The target is a Sel1 repeat family protein from Alphaproteobacteria.

Target sequence: MRNRFVVMLLTSAVALSASFAQAATRSNGPIEMAKVEDPASEMKCLEAFVNSEFDFAHSLCLSLAQQGMPDAQLVTGLMYALGEGTEQNSNLAKLWLKEAVRNGSLEAKEALVDLKLAD

Starting minibinder sequence: SEAEVIKGAQAELKELMDAEDLEGLQQFAKDLTQYIKDKEKEPNPDPDFTAKTIAILKVTKVLIRRLIEAL

All structures and binding effects here are computed, not measured.

Q: How does the binder's L63I variant bind compared with its parent, the starting design?

A: It is predicted to bind about as well, so the parent stays. On binder helix 3, leucine rests against target L46 and E47, and isoleucine adds M43 and V50. Losses elsewhere, including binder K52's salt bridge to target E84, may offset this.

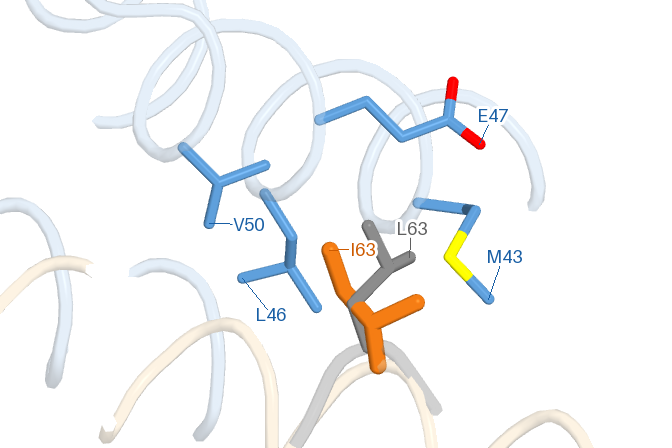
L63I, with the old side chain gray, the new one orange, and target M43, L46, E47 and V50 blue. Throughout, dashed lines are the polar contacts of just the one model drawn; the text goes by what most predictions agree on, which may be fewer bonds.

Q: Is L63A good or bad news for binding?

A: Neither, as modelled, and it is not kept. Alanine still meets target L46 and exchanges E47 for M43, suggesting that this position does not need a large side chain.

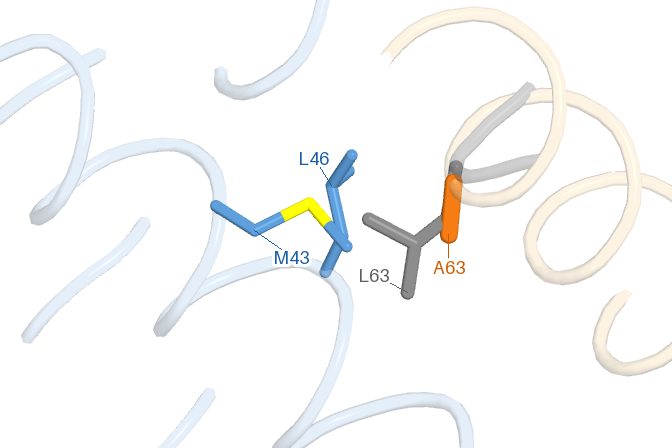
L63A beside target M43 and L46.

Q: Does A51S+K52E+K58I weaken or strengthen the binder's grip?

A: It weakens the predicted grip and is dropped. On helix 3, position 51 only grazes the target either way, while I58 trades salt bridges to target E110 and D114 for contact with A111. E52 puts a negative charge beside target E84, lysine's former partner. Repulsion is a plausible cause, though no change is isolated.

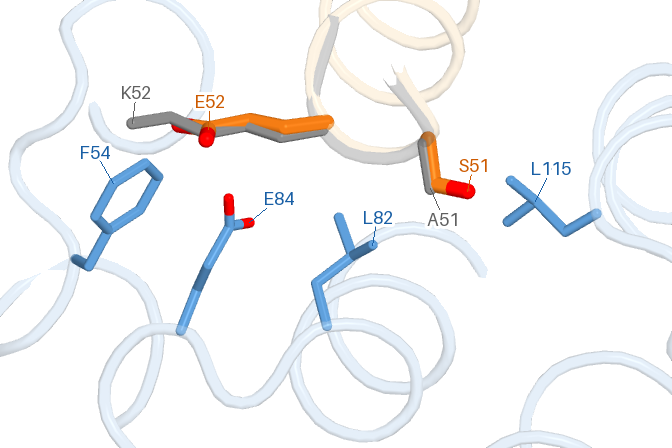
K52E and A51S with target F54, L82, E84 and L115.

Q: How does L13S+M17W+K52R alter the interaction?

A: The computed interaction is diminished, so the parent stands. On helix 1, positions 13 and 17 lose their faint contacts with target V50 and E47. R52 still touches target E84 but lacks the salt bridge and the F54 contact. The binder also shifts, and the blame cannot be assigned to one change.

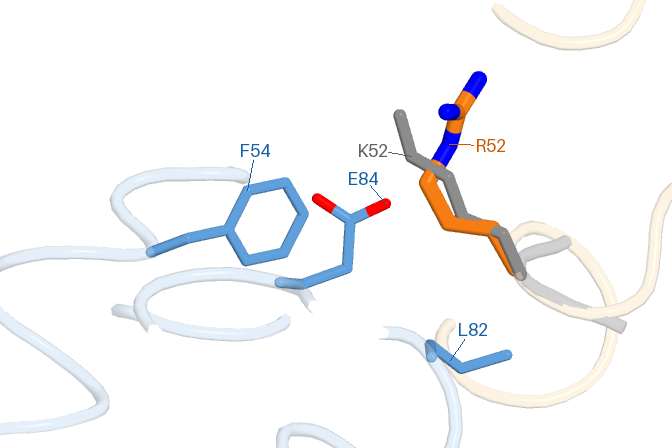
K52R with target F54, L82 and E84.

Q: Does V59A+T60W+R66P strengthen or weaken the complex?

A: It is predicted to weaken it greatly and is rejected. On helix 3, A59 gives up valine's packing against target L46, F49, V50 and V75, although W60 reaches F49. P66 loses arginine's salt bridges to target E42 and D71 and its hydrogen bond to the P39 backbone. Either loss could matter, and proline may also distort the helix.

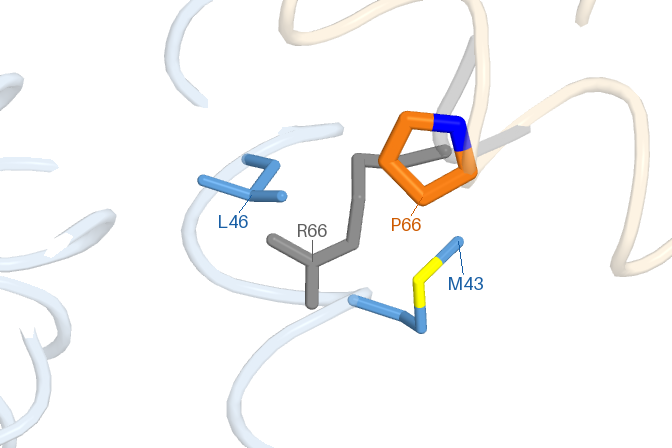
R66P beside target M43 and L46.

Q: How does A55Y+K58Y+R66V bind compared with the parent?

A: It is expected to bind far more weakly and is discarded. On helix 3, Y55 adds target L82 and E84 to alanine's contacts, and Y58 replaces salt bridges with packing and a hydrogen bond to target D114. V66 touches target M43 and L46 but cannot make arginine's polar links. That loss may be responsible, as may the bulk of two tyrosines.

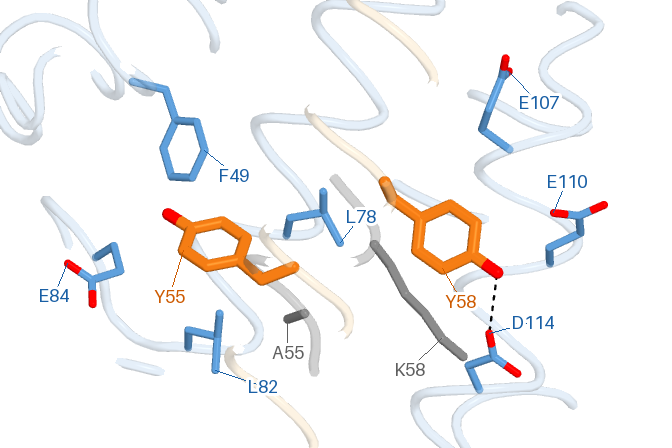
K58Y and A55Y among target F49, L78, L82, E84, E107, E110 and D114.

Q: Is L13I+A55I+L67E good or bad news for binding?

A: Neither, by prediction, so the parent remains. I55 adds target L82 to its F49 and L78 contacts, while I13 slips away from target V50. E67, on helix 3, keeps target M43 but sits near the like-charged E47. These effects may cancel, or each may be small.

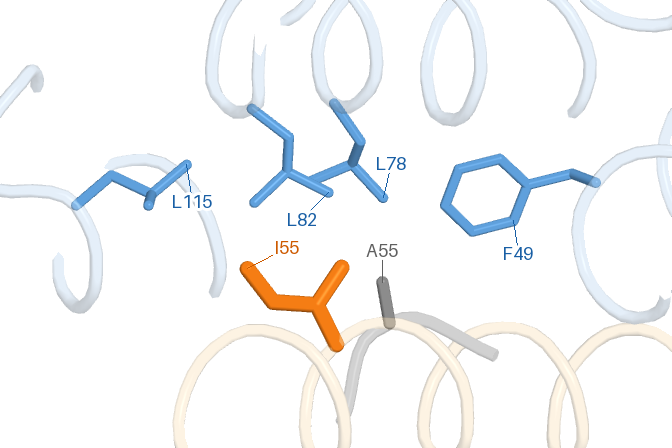
A55I with target F49, L78, L82 and L115.

Q: Does L67V loosen or tighten the binder's grip?

A: The modelled grip is essentially unchanged, and valine is not adopted. The shorter side chain only brushes target M43, which leucine lay against, so that contact appears to contribute little.

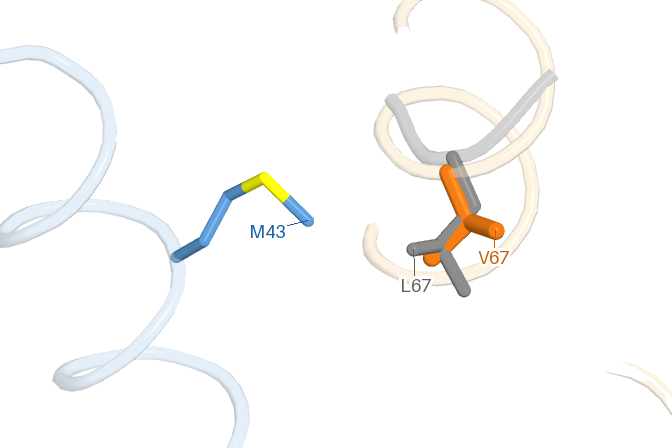
L67V beside target M43.

Q: What does A55M do to the interaction?

A: It leaves the predicted interaction about the same and is set aside. Alanine touches target F49 and L78, whereas methionine reaches L78, L82 and L115. This hydrophobic patch seems to accept a longer side chain without rewarding it.

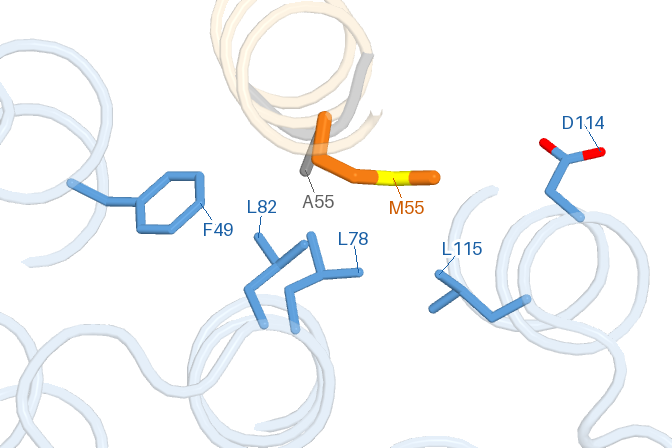
A55M with target F49, L78, L82, D114 and L115.

Q: Does K52L strengthen or weaken the complex?

A: It is computed to do neither, and the parent stays. Leucine preserves the packing against target F54 and E84 without lysine's salt bridge, which suggests that the bridge is dispensable.

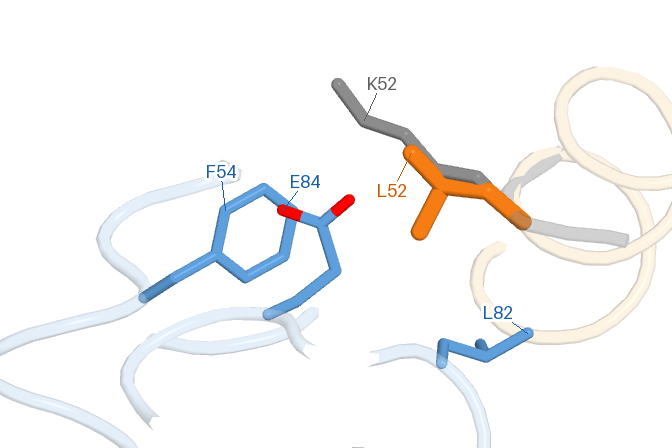
K52L with target F54, L82 and E84.

Q: How does K58M bind compared with the parent?

A: It is predicted to bind far more tightly and becomes the new parent. Lysine's salt bridges to target E110 and D114 give way to packing against E107, E110 and A111. The binder shifts, bringing its L13 onto target V50 and its K14 into a hydrogen bond with target N51. Binder E40 also no longer sits close to the like-charged target D114.

A flexible, uncharged chain may fit here without the cost of stripping water from a charge. Isoleucine and tyrosine also packed here, in variants that fared worse, but other changes obscure their effects.

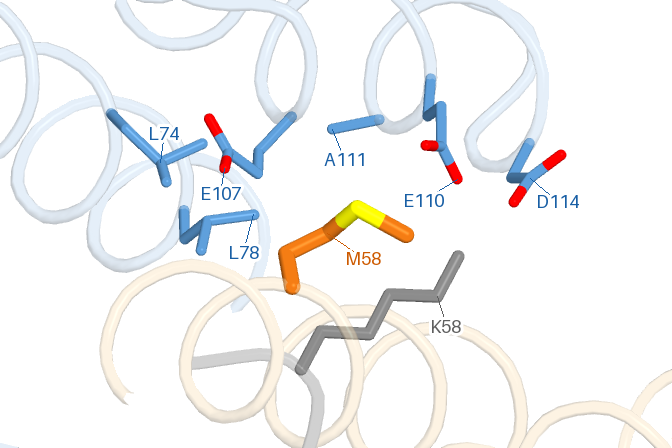
K58M among target L74, L78, E107, E110, A111 and D114.

Q: Is K14S+L63F+R65Y good or bad news for binding?

A: It is very bad news for predicted binding, so the K58M parent stands. S14 loses the hydrogen bond to target N51, and Y65, on helix 3, loses the salt bridges to target D71 and E107. F63 keeps target M43 and L46 and adds E47 as the binder shifts. The missing polar links are likely suspects, though phenylalanine's bulk could contribute.

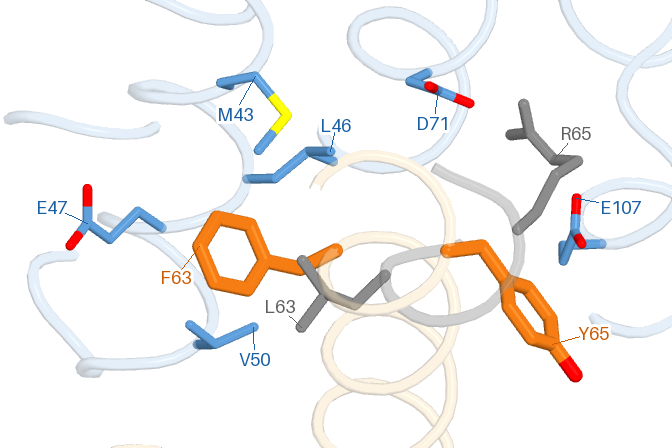
L63F and R65Y with target M43, L46, E47, V50, D71 and E107.

Q: Does D48N weaken or strengthen the binder's grip?

A: The predicted grip hardly changes, and the parent is retained. Neither side chain makes lasting contact with the target from this spot on helix 3, which probably explains why removing the charge matters little.

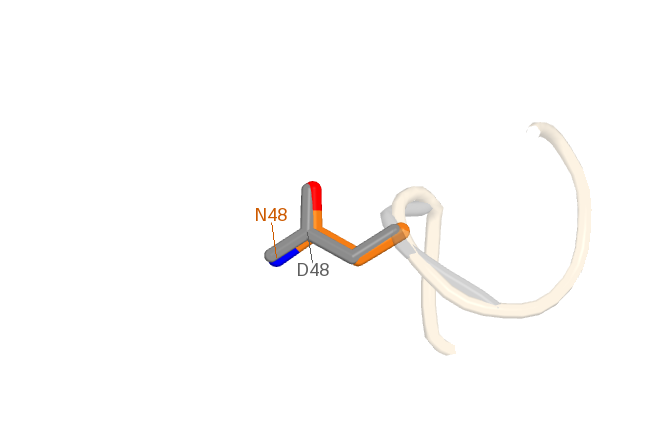
D48N, with no target residue near enough to draw.

Q: How does K14Y alter the interaction?

A: Its computed strength is about the same, so the change is not kept. Tyrosine replaces the hydrogen bond to target N51 with packing against V50 and N51, apparently an even trade.

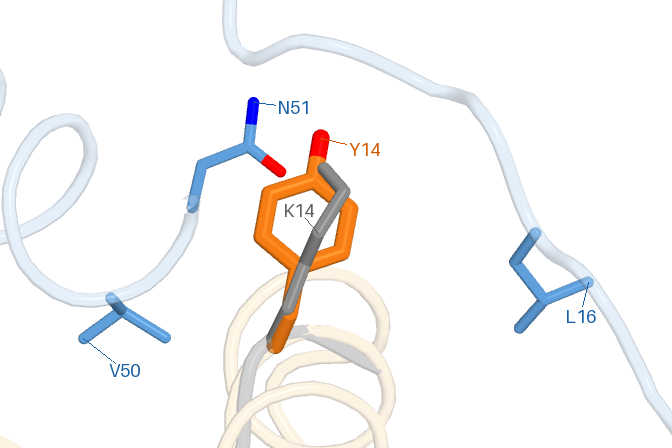
K14Y near target V50 and N51.

Q: Does A51R strengthen or weaken the complex?

A: It is predicted to do neither, and the parent stays. Alanine only skims target L82 and L115, while arginine leans on L115. The new charge finds no salt bridge, and the added packing seems to count for little.

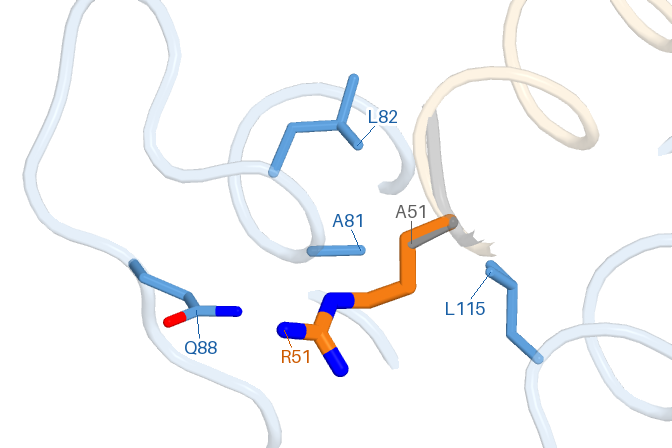
A51R with target A81, L82, Q88 and L115.

Q: How does V5I+Q10M+L71Q bind compared with the parent?

A: It is predicted to bind more tightly, and all three changes are kept. On helix 1, Q10's hydrogen bonds to the backbone of target F49 and V50 give way to methionine packing against F49, V50 and F54. Binder positions 5, on helix 1, and 71, in a loop, have no stable target contact before or after. Covering the hydrophobic patch is thus the likeliest explanation, although Q10M is not tested alone.

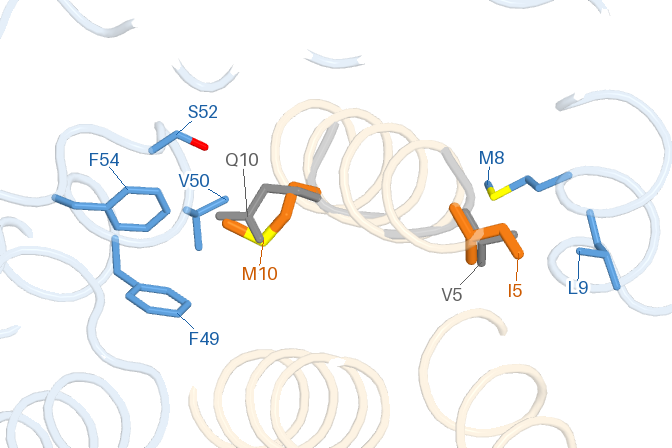
Q10M and V5I, with target residues including F49, V50, S52 and F54.

The best design carries V5I+Q10M+K58M+L71Q and is predicted to bind far better than the start, with a confidently modelled interface.

Final sequence: SEAEIIKGAMAELKELMDAEDLEGLQQFAKDLTQYIKDKEKEPNPDPDFTAKTIAILMVTKVLIRRLIEAQ

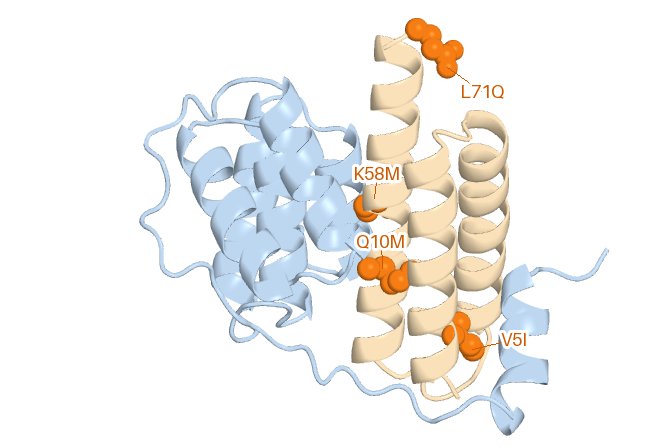
The final complex, with the target pale blue, the binder pale orange and side chains that differ from the start as orange spheres.

Against this target, the predictions favor a binder whose helix 3 combines nonpolar packing with positive charge near its end. The clearest preference is for methionine over lysine at binder position 58, against target E107, E110 and A111. Binder A55, V59, V62 and L63 cover target M43, L46, F49, L78 and L82. Binder K61, R65 and R66 pair with the acidic target residues E42, D71, E107 and E110. On helix 1, the favored design lays hydrophobic M10, L13 and M17 around target V50, with binder K14 reaching target N51.

Binder positions 14, 48, 51, 52, 55, 63 and 67 tolerate the single changes tried, without predicted gain. The predictions argue against replacing binder R65 or R66, shrinking V59, putting proline in helix 3, or placing an acid beside target E84. Each of those cautions is an inference from variants that change several residues together.